A patch of protein surface that mixes greasy side chains with polar groups poses a double problem: a binder has to cover the former without stranding the latter away from hydrogen-bond partners. The site on UPF0102 protein DIP1513, from Corynebacterium, is such a patch, formed by a helix and nearby strands and loops.

Target sequence: MTATHNHYLAVLGEDFVAQQYANEGYDITARNVSFSVGEIDIIATSPQGEVVFIEVKTRSSSLMDAAEAVTPTKMRKIHRAASKWLQGKPFADIRFDVVAVHVDEYGELDMTRYQGVEHGAC

The binder is a nanobody with three binding loops, CDR1 to CDR3.

Starting sequence: EVQLLESGGGEVQPGGSLRLSCAASGFRFLVFSMSWYRQAPGKQREWVSTIDPLGSTEYAESVKGRFTISRDNAKNTLYLQMSSLRAEDTAVYYCARAPLGLDGRHPEEIDVWGQGTLVTVKP

The predicted pose of the binder on its target:
């Protein structure tokens, strides 16, 4: 049984993205938030008070990228989870971001950010 | 250039201990799962143990409780502490890097091999 395959890569990618948002002045409000209706990888708050729900996709090949695209169904689950998380909280402008992390054959990470995604990335 | 260089092999008595090291270079060691394999004469290369970037470890049943894999990411070094050695542990031991996202439990997955270090457990 392959116990930790792909899990560790996802963790590394999420840590990288969280650090990049923090370097830009975002507060990392929560991570790995899970509800029965969906999950959110990262919740960040911008310096202006905007709450950003971030989905991270980490990949090491273009074939995995095609198979791992964020679908409209996945985006719906993220929106449902965001609604659950926002219950009882003060009003804030919100945004949904998708971040693709690529890790090359030497282990160097890079990211592509798709801000304000409504119905899926790519 | 991506390289793996094993050291620490030698002769030991049954019940003895030995520590293997693998110096890695040419890549960001900390983001890869790393494995030890071994090959006895006339046998296929056999998976021994894997450690992932988060420190999670897995062991072949034949070595559980006797071998400990570890890594020092600051020194780009993989280790295998072997205890309670038996004659059946005699083999050439190989350091191996799995491609990103794979755990390296199957030899056909491995993309970088070291040259190996011989461990001999005397009868």
């Amino acid at each position: 049984m392959t116990a930790t395959h792909n899990h560790y890569l996802a963790v590394l990618g999420e840590d990288f993205v969280a650090q990049q948002y923090a370097n830009e002045g975002y507060d990392i409000t929560a991570r790995n938030v899970s509800f029965s209706v969906g999950e959110i990888d990262i919740i960040a708050t911008s310096p202006q008070g905007e709450v950003v729900f971030i989905e991270v996709k980490t990949r090491s090949s273009s074939l995995m990228d095609a198979a791992e695209a964020v679908t409209p169904t996945k985006m719906r689950k993220i929106h449902r989870a965001a609604s659950k998380w926002l219950q009882g909280k003060p009003f804030a402008d919100i945004r949904f971001d998708v971040v693709a992390v690529h890790v090359d054959e030497y282990g160097e990470l890079d990211m592509t950010r798709y801000q304000g995604v409504e119905h899926g990335a790519c | 250039e991506v390289q793996l260089l094993e050291s620490g092999g030698g002769e030991v008595q049954p019940g003895g201990s030995l520590r293997l090291s693998c110096a890695a270079s040419g890549f960001r060691f900390l983001v890869f799962s790393m494995s030890w394999y071994r090959q006895a004469p006339g046998k296929q290369r056999e998976w021994v143990s894997t450690i992932d970037p988060l420190g999670s470890t897995e062991y072949a049943e034949s070595v559980k409780g006797r071998f400990t894999i570890s890594r020092d990411n600051a020194k780009n070094t993989l280790y295998l502490q072997m205890s309670s050695l038996r004659a059946e542990d005699t083999a050439v031991y190989y350091c191996a890097r799995a491609p990103l996202g794979l755990d390296g439990r199957h030899p056909e997955e491995i993309d970088v091999w070291g040259q190996g270090t011989l461990v001999t457990v005397k009868p």

Residues are numbered sequentially along each chain. All structures and outcomes here come from computation, and none has been measured. Each trial makes one substitution in the template, meaning the best design so far.

## Trial 1: Val31 to Ile

The binder's Val31, in CDR1, rests against target Leu12 and Gly107. How does Val31 to Ile look for binding?

Unremarkable: predicted binding is about the same, and Val31 stays. Isoleucine meets the same two partners, while the binder loses a few contacts with the target helix elsewhere. The extra methyl group seems to fit without adding anything useful.

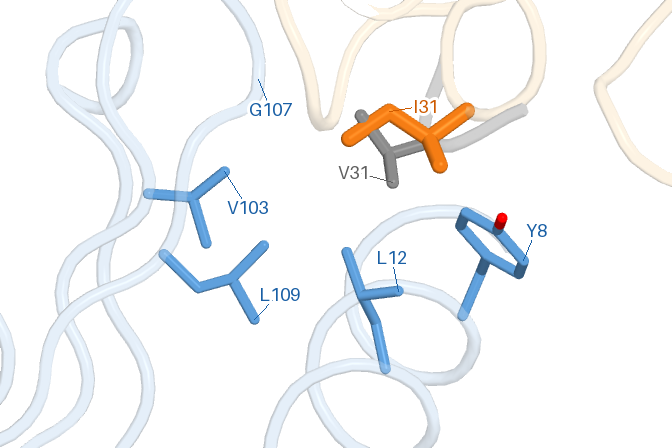
Val31 to Ile near target Leu12 and Gly107, with the old side chain gray, the new one orange and target residues blue. In every panel, a dashed line is a polar contact in that particular model; the text counts only contacts that most of the models share.

## Trial 2: Phe32 to Asp

Phe32 in CDR1 lies against target Tyr106 and Gly107. Could Phe32 to Asp boost the binder's affinity?

No, it is predicted to reduce binding, and the template keeps Phe32. The variant cannot be placed reliably on the target. A small, charged carboxylate is probably a poor replacement for a ring that covers this target loop.

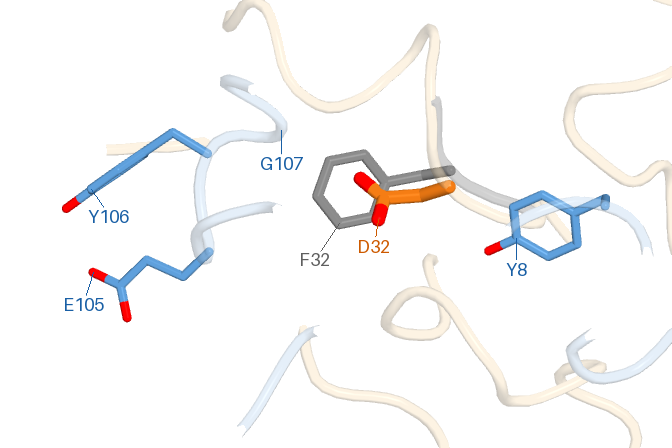
Phe32 to Asp, laid onto the template's pose, near target Tyr106 and Gly107.

## Trial 3: Leu102 to Arg

Leu102 in CDR3 only grazes target His5 and Tyr8. Does Leu102 to Arg weaken or strengthen binding?

Neither; computed binding is steady, and leucine remains. Arginine brushes target Thr4 and Tyr8, and binder Pro53 loses contact with target Leu12. With so little contact from either side chain, the added charge apparently matters little.

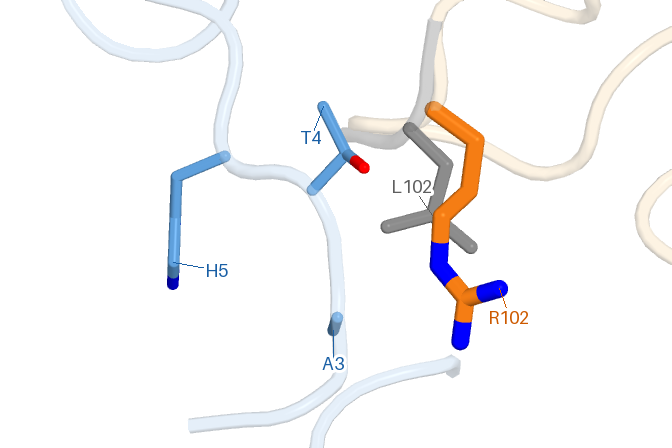
Leu102 to Arg near target Ala3, Thr4 and His5.

## Trial 4: Leu30 to Tyr

Leu30 in CDR1 has no consistent contact with the target. What is the outlook for Leu30 to Tyr?

Promising: predicted binding improves, and Tyr30 enters the template. The tyrosine makes only glancing contact with Leu109 on a target strand, too little to explain the gain.

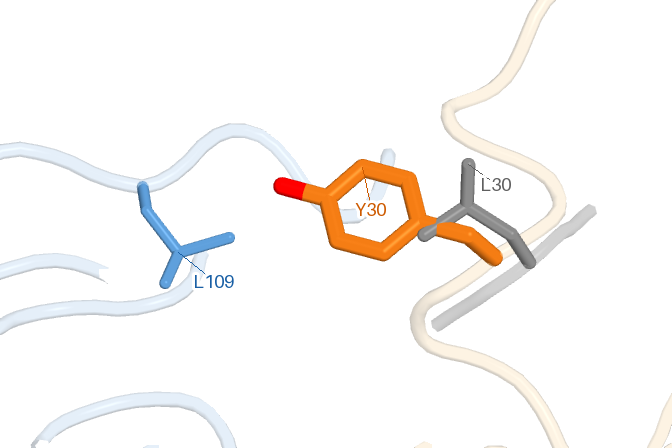
Leu30 to Tyr near target Leu109.

## Trial 5: Leu54 to Glu

Leu54 in CDR2 sits against Tyr8 and Val11 on the target helix. Could Leu54 to Glu raise affinity?

No, modelled binding falls, so Leu54 stays. Glutamate keeps the Tyr8 contact but loses Val11. Elsewhere, hydrogen bonds appear to target Asn6 and the Glu105 backbone, while one to Tyr8 disappears, along with some packing on Leu12 and Gly107. The new bonds seem not to repay the cost of putting a charge on a hydrophobic patch.

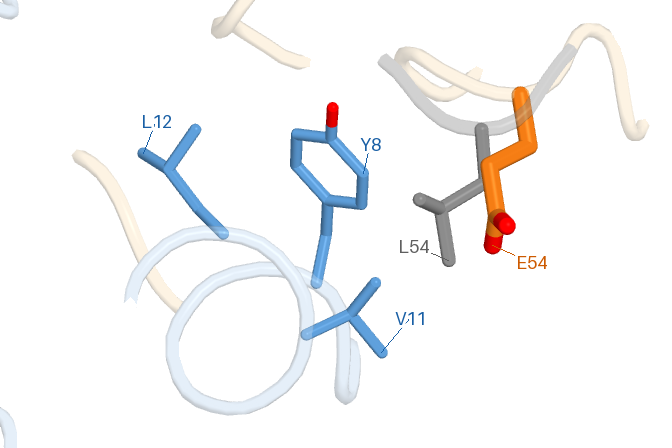
Leu54 to Glu near target Tyr8, Val11 and Leu12.

## Trial 6: Leu54 to Val

The template's Leu54 still spans target Tyr8 and Val11. Does Leu54 to Val loosen or tighten binding?

It loosens predicted binding greatly and is dropped. No dependable pose emerges, so the new contacts are unknown. Valine is hydrophobic but shorter than leucine, which suggests that this position needs reach and shape as well as greasiness.

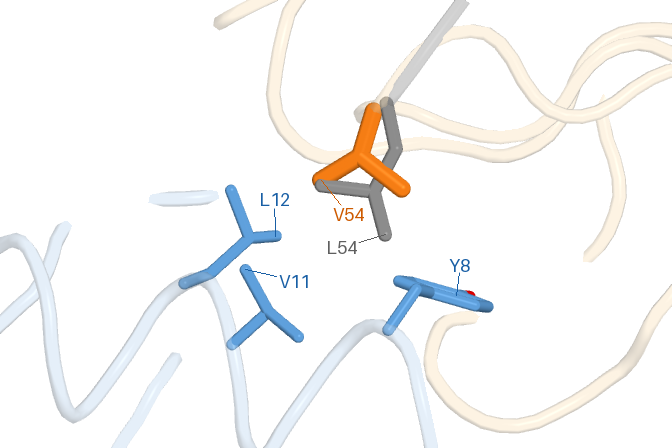
Leu54 to Val beside target Tyr8, Val11 and Leu12.

## Trial 7: Val31 to Leu

Binder Val31, now next to Tyr30, contacts target Leu12 and Gly107. How does binding fare with Val31 to Leu?

Poorly; it deteriorates in the prediction, and valine is retained. The variant's placement is uncertain. Valine and the tolerated isoleucine both branch at the beta carbon, whereas leucine branches one carbon farther out, so the space may suit a beta-branched shape.

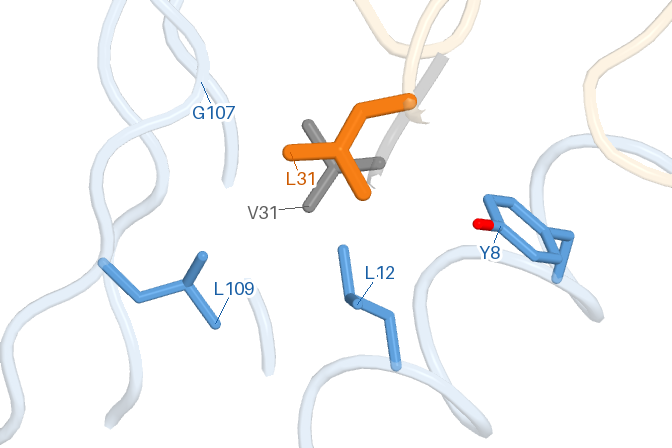
Val31 to Leu near target Tyr8, Leu12, Gly107 and Leu109.

## Trial 8: Gly101 to Trp

Gly101 in CDR3 hydrogen-bonds through its backbone to target Tyr8. Might Gly101 to Trp increase affinity?

No, computed binding drops sharply, and Gly101 stays. The variant finds no reliable position on the target. There may be no room for an indole ring here, or the loop may need a backbone conformation that glycine adopts most easily.

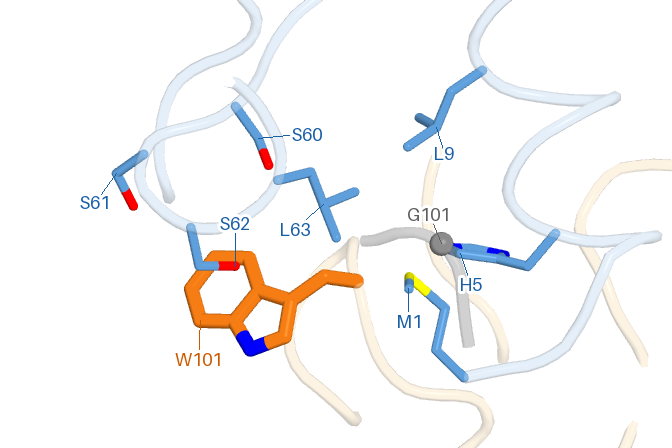
Gly101 to Trp near target His5, Leu9, Ser60 and Leu63.

## Trial 9: Glu108 to Ser

The binder's own Glu108, in CDR3, makes no lasting contact with the target. Does Glu108 to Ser strengthen or weaken binding?

Neither; predicted binding holds level, and the template is unchanged. Serine finds no regular partner either, which probably explains why removing the charge has so little effect.

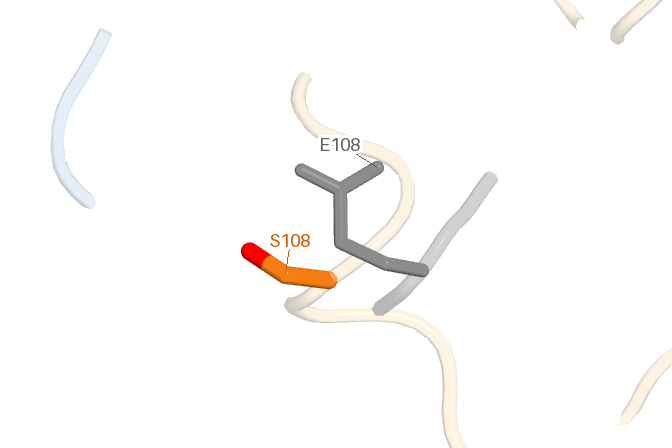
Binder Glu108 to Ser, with no target residue close enough to be drawn.

## Trial 10: Leu100 to Arg

Leu100 in CDR3 leans on the target's strand residues Ser60 and Val103. How does Leu100 to Arg look for binding?

Very promising: modelled binding improves greatly, and Arg100 joins the template. Arginine hydrogen-bonds to the backbone of target Ser60, Val103 and Asp104, and lies against all three as well as Glu105. Binder Tyr30 now reaches target Leu12, and the backbone of binder Leu102 bonds to target Tyr8. The gain plausibly comes from satisfying backbone groups that a leucine side chain can only cover.

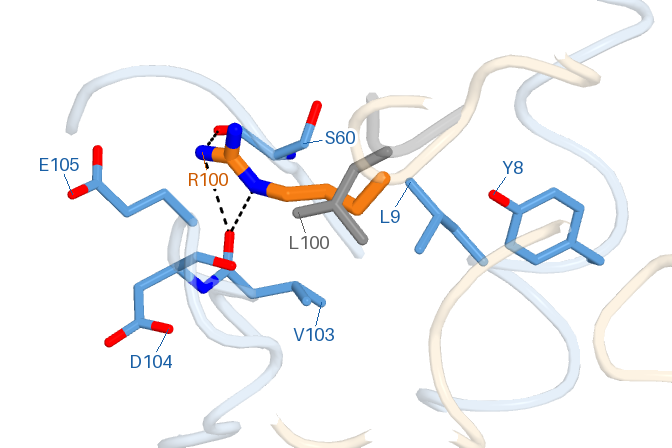
Leu100 to Arg near target Ser60, Val103, Asp104 and Glu105.

## Trial 11: Arg28 to Asn

Arg28 in CDR1 shares a backbone-to-backbone hydrogen bond with target Tyr106, touches Gly107 and Glu108, and forms a salt bridge with that glutamate. Could Arg28 to Asn boost affinity?

No, binding is expected to stay level, and Arg28 remains. Asparagine loses the salt bridge but keeps the Tyr106 bond and the Gly107 contact, adding a hydrogen bond to the Gly107 backbone. CDR3 also trades contacts with target His5 for one with Thr4. Either the salt bridge is worth little, or the new bond compensates for it.

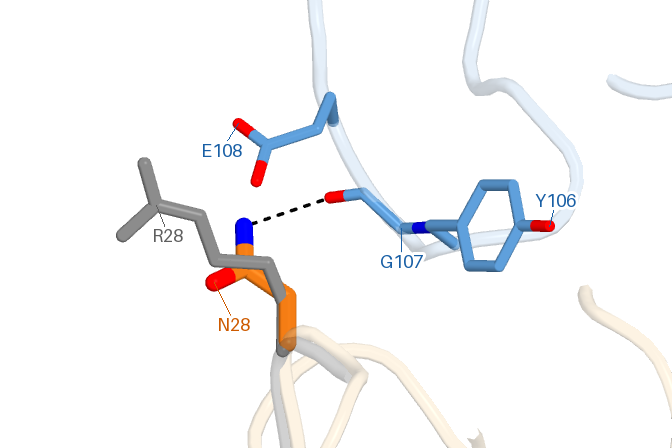
Arg28 to Asn near target Tyr106, Gly107 and Glu108.

## Trial 12: Arg100 to Pro

Binder Arg100 bonds to the target backbone at Ser60, Val103 and Asp104. Does Arg100 to Pro weaken or strengthen binding?

It strengthens predicted binding, and Pro100 takes over in the template. Proline rests on target Val103, and its backbone accepts hydrogen bonds from target Ser60 and Ser62. Binder Ser33 also gains contact with target Tyr8. Following binder Pro99, a second proline may stiffen CDR3 in a shape suited to these bonds, outweighing the loss of arginine's.

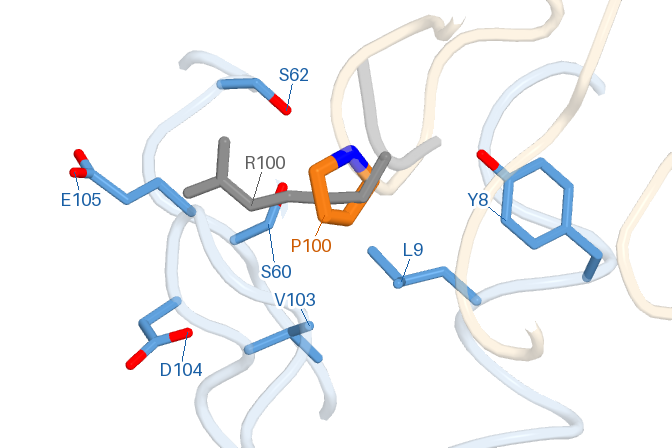
Arg100 to Pro near target Ser60, Ser62 and Val103.

## Trial 13: Pro100 to Ile

Binder Pro100 touches target Val103 and bonds to Ser60 and Ser62. What are the prospects for Pro100 to Ile?

Very poor; computed binding deteriorates steeply, and proline stays. Isoleucine packs against target Leu9, Ser60 and Val103, but the serine hydrogen bonds vanish. Target Tyr8 also loses its contact with binder Ser33 and its bond to binder Leu102. Leucine and isoleucine both offer packing alone, so hydrogen bonding appears to be what sets arginine and proline apart here.

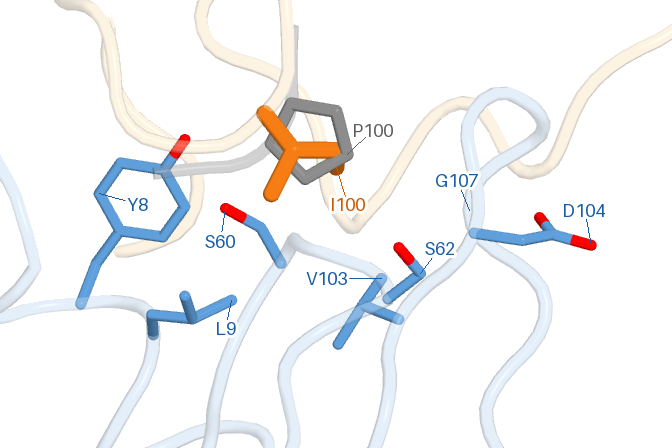
Pro100 to Ile near target Leu9, Ser60, Ser62 and Val103.

## Trial 14: Leu102 to Tyr

Binder Leu102 now lies against target Leu63 and bonds through its backbone to Tyr8. Could Leu102 to Tyr improve affinity?

No, modelled binding stays about level, and leucine is kept. Tyrosine preserves both interactions and also touches target Ser62. A backbone bond needs no particular side chain, which may help explain this tolerance.

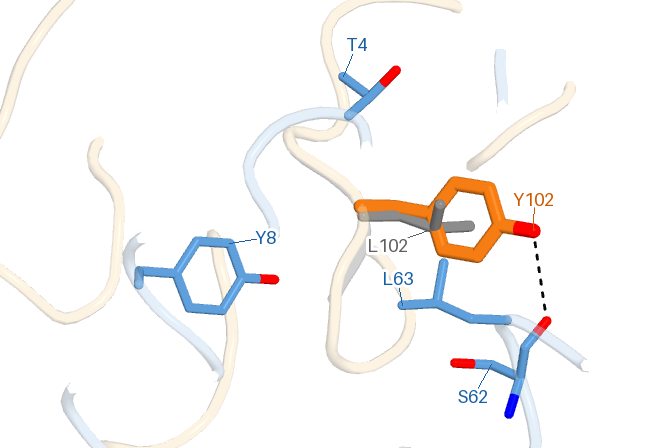
Leu102 to Tyr near target Tyr8, Ser62 and Leu63.

## Trial 15: Leu54 to Arg

In CDR2, Leu54 continues to cover target Tyr8 and Val11. Is binding stronger or weaker with Leu54 to Arg?

It is predicted to be far weaker, so the template stands. Arginine merely skims Tyr8 and loses Val11, and binder Pro53 parts from target Leu12, although binder Arg97 gains a bond to the target's Glu105 backbone. As with glutamate, a charged side chain seems ill suited to this nonpolar face of the helix.

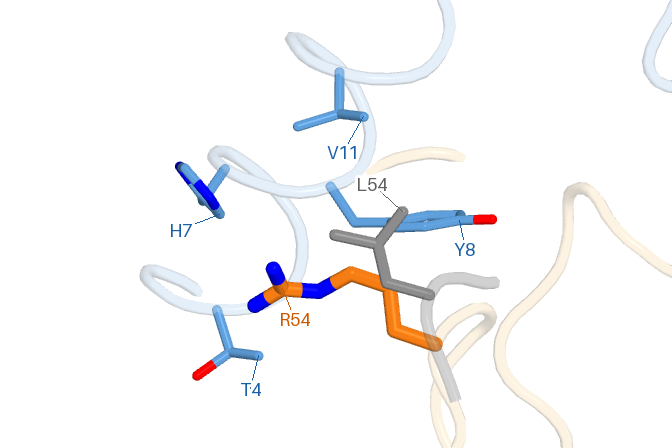
Leu54 to Arg near target His7, Tyr8 and Val11.

## Trial 16: Asp52 to Phe

Asp52 in CDR2 makes only faint contact with target Tyr8. How does Asp52 to Phe look for binding?

Poor; predicted binding declines, and Asp52 remains. Phenylalanine settles against Tyr8 and binder Arg97 bonds to the target's Glu105 backbone, but binder Ser33 loses its Tyr8 contact. The ring may disturb its neighbours, though the contacts alone do not settle the cause.

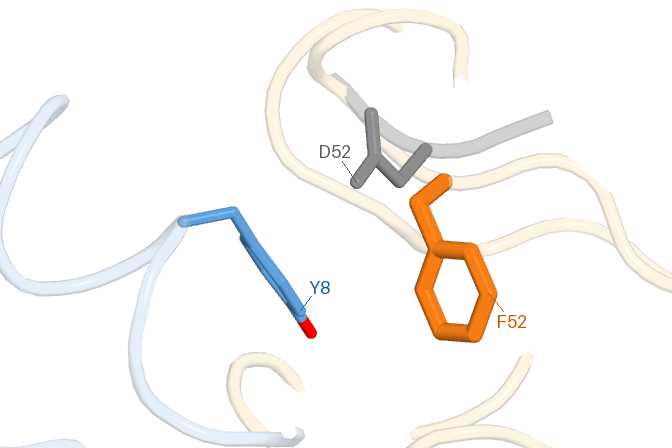
Asp52 to Phe near target Tyr8.

## What the target wants

The best design overall carries Tyr30 and Pro100 in place of the starting leucines. It is predicted to bind far better than the start, with moderate confidence in the modelled interface.

Final sequence: EVQLLESGGGEVQPGGSLRLSCAASGFRFYVFSMSWYRQAPGKQREWVSTIDPLGSTEYAESVKGRFTISRDNAKNTLYLQMSSLRAEDTAVYYCARAPPGLDGRHPEEIDVWGQGTLVTVKP

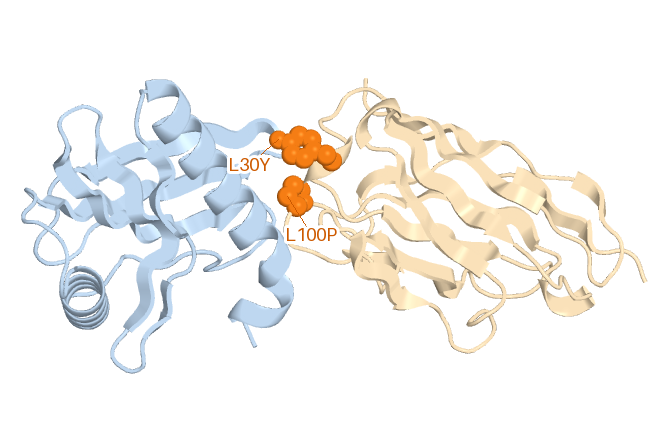
The whole final complex, with the target pale blue, the binder pale orange and the side chains of Tyr30 and Pro100 as orange spheres.

Along the target helix, the predictions favor well-fitted hydrophobic cover for Tyr8, Val11 and Leu12, supplied by binder Tyr30, Val31, Pro53 and Leu54. Leucine is the best residue tried at 54, and valine or isoleucine suits 31. At the target's Tyr106 and Gly107, they favor the ring of binder Phe32, with Val2 and Phe27 also touching the tyrosine. Binder position 28 bonds there through its backbone as either arginine or asparagine.

In CDR3, the predictions favor a residue at 100 that combines packing on target Val103 with hydrogen bonds around Ser60: proline first, then arginine. They also favor keeping Gly101, while binder positions 102 and 108 tolerate the substitutions tried. The choices they argue against are a charged or shorter side chain at 54, leucine at 31, aspartate at 32, leucine or isoleucine at 100, and a bulky ring at 52 or 101.